# Minibinder variants against an Aquimarina PH domain-containing protein

The target is a Pleckstrin Homology (PH) domain-containing protein from Aquimarina.

Target sequence: MLVNNLHNDPDLKESVTTLLGKPFTLQDRLKISGAISPKITITDSSLQIRNLLVLDTHTKTCTITLRPKGILLNFQVQLQSYHLVIPFYKLKVYKGRAEEYSIYMDHHFIKIKAPKEAMNIHNYFKKLIALKADSHPKTIDDLY

Starting binder sequence: SNEELLAFSETEKYLTDPKVLSALKFVQEAYKIEQGGGGEIAERLAEDAEYNQKVDNSLALMVSSLDKYYKKHGIKKDILSQ

Folding the sequences together gives this model.
Amino acid sequence: MLVNNLHNDPDLKESVTTLLGKPFTLQDRLKISGAISPKITITDSSLQIRNLLVLDTHTKTCTITLRPKGILLNFQVQLQSYHLVIPFYKLKVYKGRAEEYSIYMDHHFIKIKAPKEAMNIHNYFKKLIALKADSHPKTIDDLY
Amino acid sequence: SNEELLAFSETEKYLTDPKVLSALKFVQEAYKIEQGGGGEIAERLAEDAEYNQKVDNSLALMVSSLDKYYKKHGIKKDILSQ
Repeated sequence: MLVNNLHNDPDLKESVTTLLGKPFTLQDRLKISGAISPKITITDSSLQIRNLLVLDTHTKTCTITLRPKGILLNFQVQLQSYHLVIPFYKLKVYKGRAEEYSIYMDHHFIKIKAPKEAMNIHNYFKKLIALKADSHPKTIDDLY
Repeated sequence: SNEELLAFSETEKYLTDPKVLSALKFVQEAYKIEQGGGGEIAERLAEDAEYNQKVDNSLALMVSSLDKYYKKHGIKKDILSQ
């Protein structure tokens, strides 16, 4: 789900909370060693996102936020804030040969630059992939 | 629990680095906002990527600094179970 102006729309915030869960608490963020990614350069995207991004002449960046059941991928175009709302059950993440990660949900994708030396980015994606894997309870013990 | 990290009154005595003290105060304010029950400021800040990046960085700095302090003084305490 691609949305605009999330921070000013209470109904949209509630829909996002239903899909992704509540924001992590400070205690949770300590346990997962942070929820927010570095700023990451966008190298390619699907049509709807690309049509937004070409409206600016600046280098395009995004930030990812972890939620209990998914992620928010945020980017800005001009003075507008956009979020790609991705539940884990729709999320597909691939590491490309060109030092690149690709993020897919339905017809949307974003490709981001991850140079070999950018360990902060690689460690964040490792954490993201691990959180996605752990979001699917297997037994009652996994729920506690 | 990690409540001791958020209530840091005793750790101010052990942490003299201005960057660490600033991070402590910032995390204390973030905790107050979180405990304030989701007022307008809390809702506005929840999706602010720069604010939340600063919160994460401040948390990481505090944990790292407290761990170093405990090791330097021979204190065995598990700050995190991560």

All structures and binding effects below are model predictions, and experiments might show something different.

## V55→D

With V55→D, the model rates the binder less likely to bind than the starting sequence, which remains the template. V55, in binder helix 4, rests against target R29. Aspartate could in principle pair with arginine, but this design has no reliable pose, which suggests that the position needs a nonpolar surface.

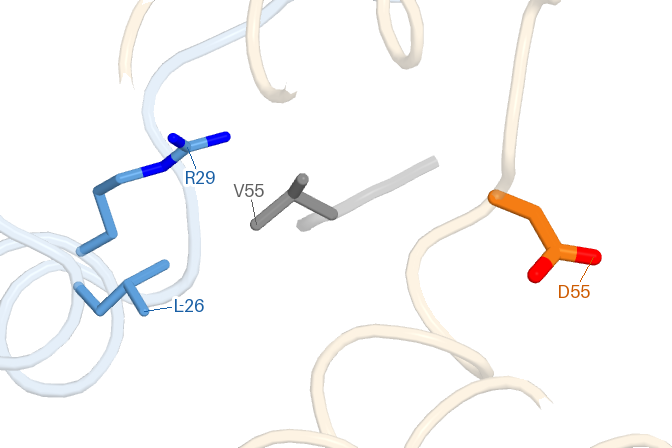
V55→D overlaid on the template's pose, with the old side chain gray, the new one orange, and target L26 and R29 blue. Throughout, dashed lines are the polar contacts of just the one model drawn; only those that persist from model to model count as bonds in the text.

## E12→K

E12→K leaves the predicted likelihood of binding about the same and is not kept. Neither side chain makes a steady target contact from this helix 1 position, which probably explains why reversing the charge matters little.

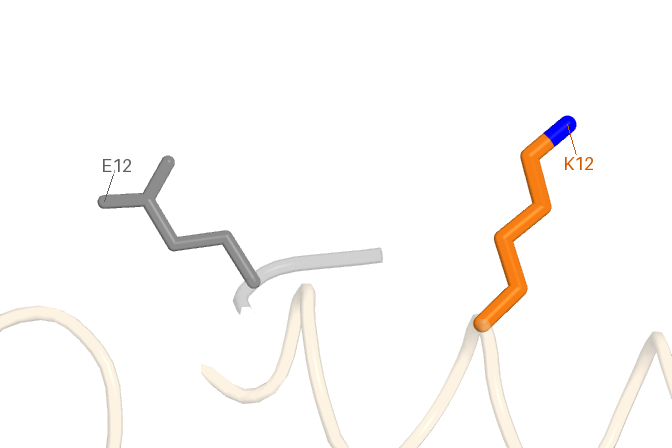
E12→K, with the template overlaid on the new pose and no target residue close enough to draw.

## L59→M

The L59→M design is more likely to bind, by the model, and becomes the template. Leucine in helix 4 touches only target L30, whereas methionine also reaches L26 and R29. Its longer, flexible chain appears to fit this patch better. Binder Q53 also gains a hydrogen bond to the backbone of target S37.

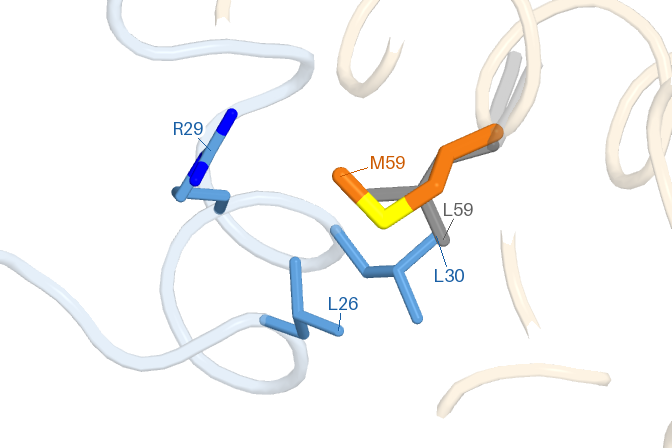
L59→M beside target L26, R29 and L30.

## E47→W

E47→W makes binding more likely in the model and is carried forward. The helix 3 glutamate lies against target L6, H7 and K13 and forms a salt bridge with R67. Tryptophan instead packs against target L6, K13, V16 and R67, so broader nonpolar contact seems to outweigh the lost charge pair.

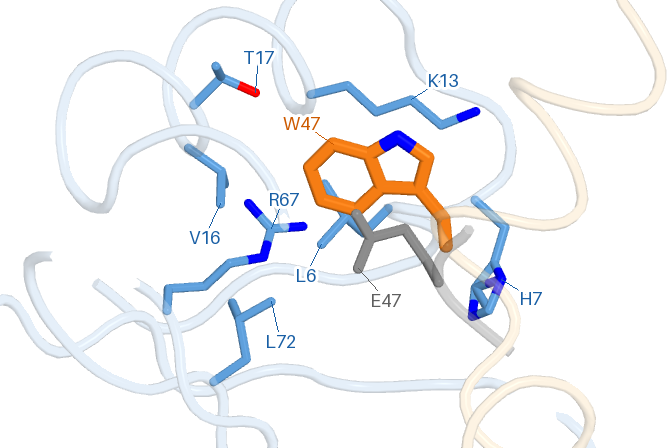
E47→W among target L6, H7, K13, V16, T17, R67 and L72.

## A49→I

By the model, A49→I yields a design more likely to bind, and it joins the template. Alanine in helix 4 only grazes target I36, while isoleucine sits against the target strand residues T63 and N74. The larger side chain plausibly fills space that alanine leaves open.

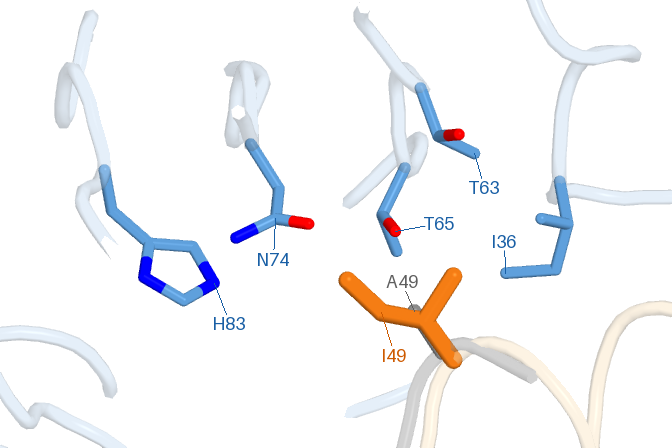
A49→I near target I36, T63, T65, N74 and H83.

## I49→T

I49→T lowers the predicted likelihood of binding, so isoleucine stays. Packing against target T63 and N74 gives way to glancing contact with I36, T63, T65 and N74. Threonine is branched like isoleucine but smaller and polar, which suggests that nonpolar bulk matters here. Binder W47 and M59 also lose contact with target R67 and L26, respectively.

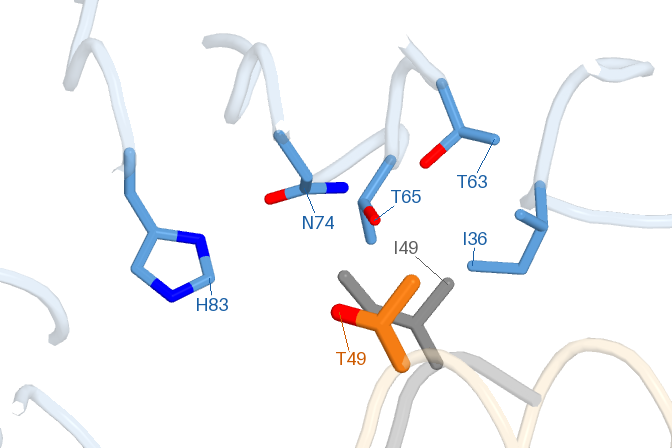
I49→T with target I36, T63, T65, N74 and H83.

## E34→L

The model finds E34→L about as likely to bind as the template, which is unchanged. E34, in helix 2, touches target T25 and L26 and hydrogen-bonds to the L26 backbone. Leucine merely brushes target L26 and R29, so that hydrogen bond appears dispensable.

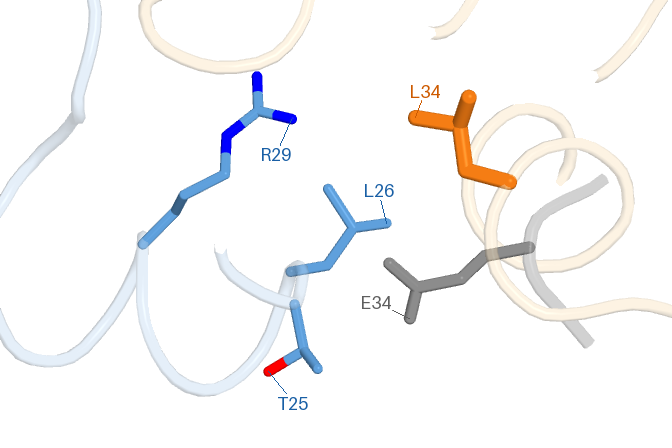
E34→L beside target T25, L26 and R29.

## E3→L

With E3→L, the design is predicted to be more likely to bind and becomes the template. The helix 1 glutamate has no lasting target contact. Leucine settles against target L26, Q27 and L30, and its backbone hydrogen-bonds to Q27, as does binder S1. Covering the target's leucines probably supplies the benefit, although binder M59 loses touch with target L26.

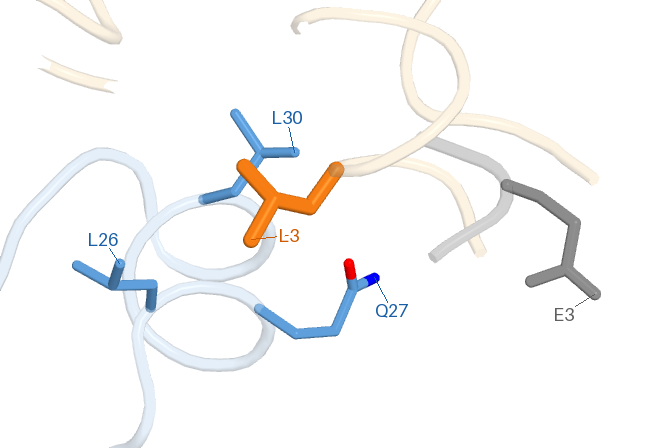
E3→L near target L26, Q27 and L30, with the template overlaid on the new pose.

## A7→L/W47→I

Together, A7→L/W47→I make the binder more likely to bind, by the model, and both are kept. Position 7, in helix 1, has no steady target contact before or after. At position 47, isoleucine keeps target L6, adds H7 and gives up K13, V16 and R67. Binder V55 also regains contact with target R29. Neither mutation is tested alone, so the credit cannot be assigned.

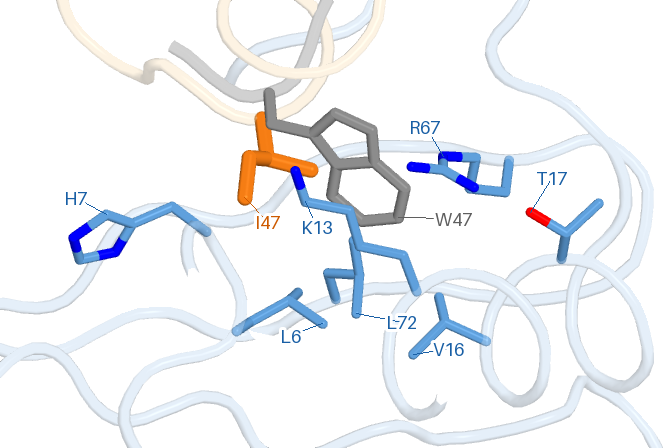
W47→I among target L6, H7, K13, V16, T17, R67 and L72.

## G36→E

G36→E is less likely to bind, according to the model, and is dropped. Neither residue engages the target from this helix 2 position, so the contacts offer no explanation. Glycine may permit a backbone shape that the binder's fold prefers.

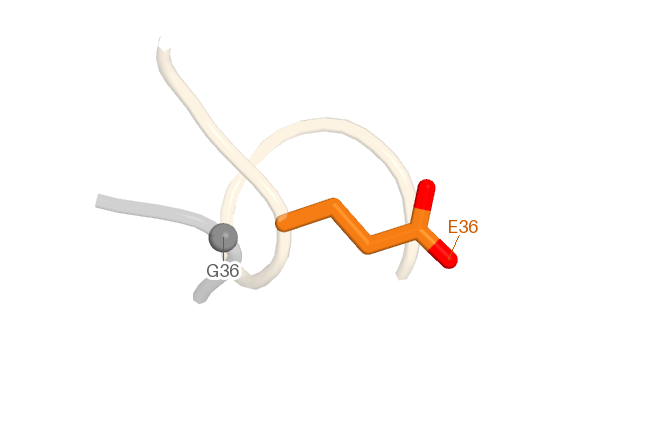
G36→E, with no target residue near enough to show.

## E34→M

Predicted binding becomes far less likely with E34→M, and the template keeps glutamate. Methionine touches target L26 but loses T25 and the backbone hydrogen bond. Leucine gives up both without penalty in an earlier template, so these losses seem an insufficient explanation. Here binder L3 and L6 also come away from target L30, and L3 loses its hydrogen bond to target Q27, suggesting a disturbance of helix 1.

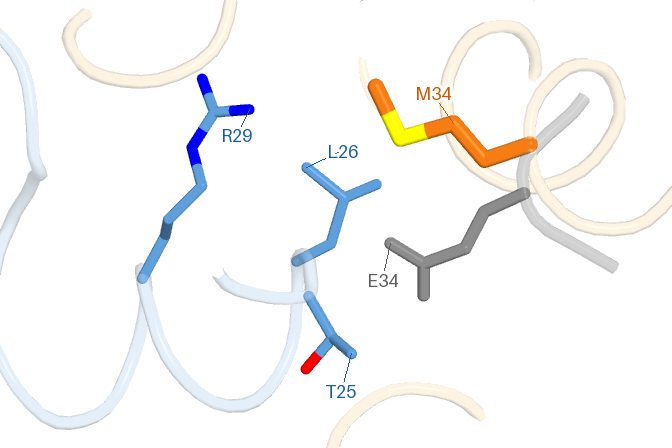
E34→M next to target T25, L26 and R29.

## N52→W

The model judges N52→W less likely to bind, and it is not adopted. In helix 4, N52 hydrogen-bonds to target R29 through both backbone and side chain, and lies against R29 and I36. Tryptophan retains only the R29 packing, so its bulk seems a poor substitute for those bonds. Helix 1 contacts also shift, with binder L3 trading target L26 for K31.

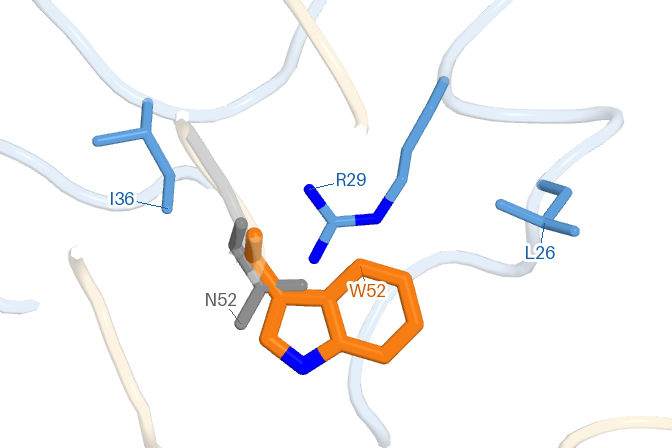
N52→W with target L26, R29 and I36.

## I49→P/I79→L

The I49→P/I79→L design is far less likely to bind in the model, and neither mutation is retained. Proline keeps contact with target N74 but exchanges T63 for H83. Loop position 79 goes from no steady contact to skimming target L30, which binder L6 no longer touches. Proline may constrain the helix 4 backbone unfavorably, but the two mutations' effects cannot be separated.

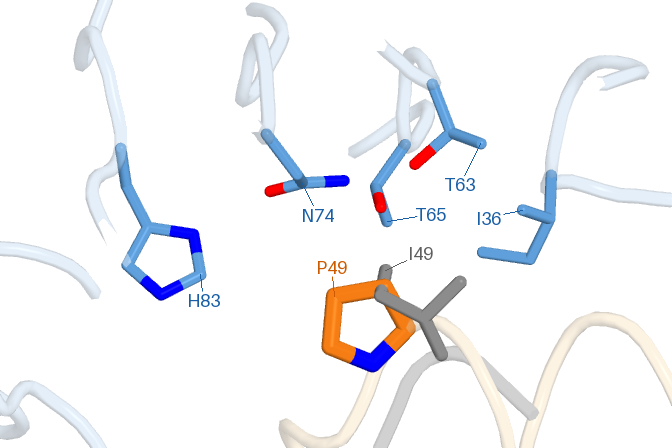
I49→P near target I36, T63, T65, N74 and H83.

## V63→G

V63→G sharply reduces the modelled likelihood of binding, so valine stays. Its light touch on target L30 disappears, binder L3 and L6 lose that leucine too, and the bond from L3 to target Q27 breaks. Glycine favors helices poorly and has no side chain to pack, so it may loosen helix 4 and its support for helix 1.

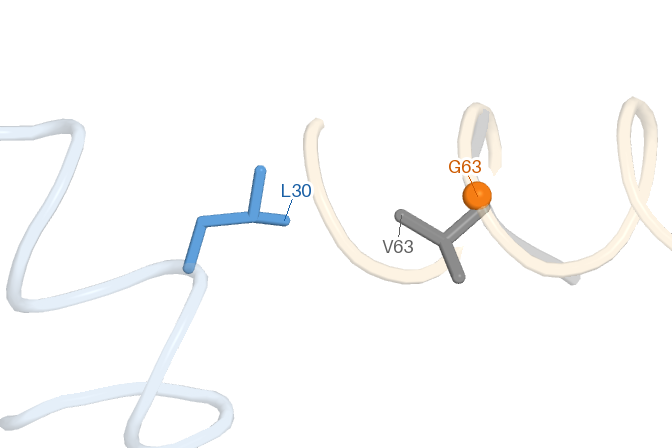
V63→G beside target L30.

## L3→T/D56→L

By the model, L3→T/D56→L is far less likely to bind, and the template stands. No dependable pose emerges. In the template, L3 covers target L26, Q27 and L30, while D56 in helix 4 forms a salt bridge with target R29, touches G34 and hydrogen-bonds to the A35 and I36 backbone. Threonine offers less nonpolar surface and leucine cannot make those polar bonds, so either or both could be responsible.

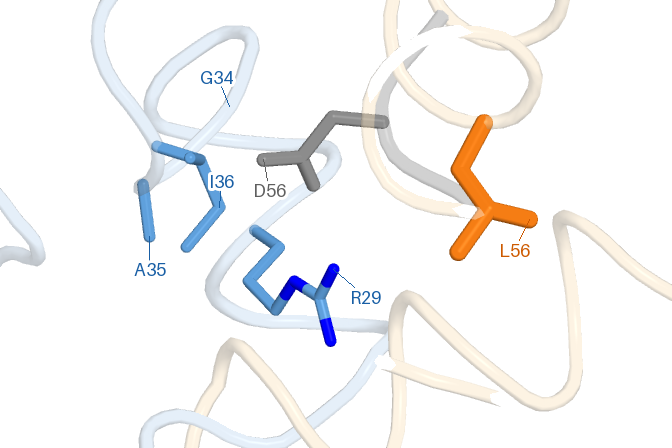
D56→L overlaid on the template's pose, with target R29, G34, A35 and I36.

## Q53→R

Q53→R leaves the design about equally likely to bind in the model and is not carried forward. Both helix 4 residues contact target I36 and hydrogen-bond to the S37 backbone. Arginine adds a hydrogen bond to target T63, perhaps offset by the cost of ordering a long, charged side chain.

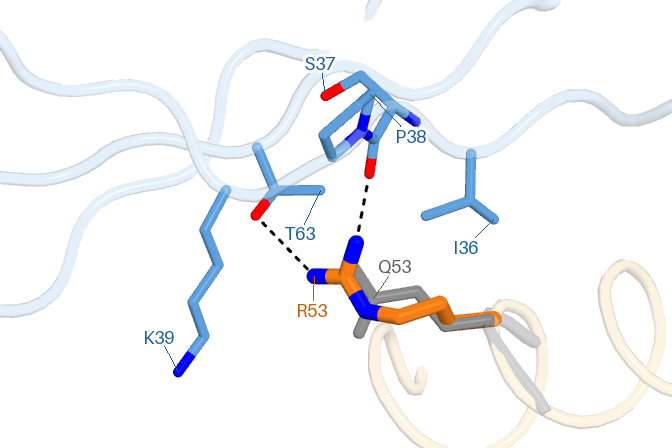
Q53→R among target I36, S37, P38, K39 and T63.

## E3→L/A7→L/E47→I/A49→I/L59→M

The best design carries E3→L/A7→L/E47→I/A49→I/L59→M. By the model, it is far more likely to bind than the starting binder, and its interface is predicted with confidence.

Final binder sequence: SNLELLLFSETEKYLTDPKVLSALKFVQEAYKIEQGGGGEIAERLAIDIEYNQKVDNSMALMVSSLDKYYKKHGIKKDILSQ

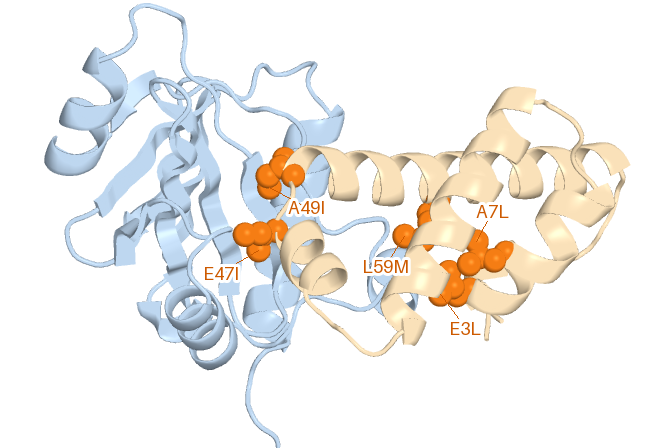
The final complex, with the target pale blue, the binder pale orange and side chains that differ from the start as orange spheres.

The predictions favor nonpolar coverage of the target helix bearing L26, R29 and L30, supplied by binder L3, L6, Y31, V55, M59 and L80. Beside these, they favor short polar side chains: binder N52 and D56 bond to target R29, and D56 also holds the backbone of the nearby target loop. Further out, they prefer a hydrophobic residue at binder position 47, against target L6, and isoleucine over alanine or threonine at 49, against target T63 and N74.

The model disfavors aspartate at binder position 55, tryptophan at 52 and methionine at 34, as well as the pairs I49→P/I79→L and L3→T/D56→L. It also favors keeping binder G36 and V63, although they make little or no contact with the target.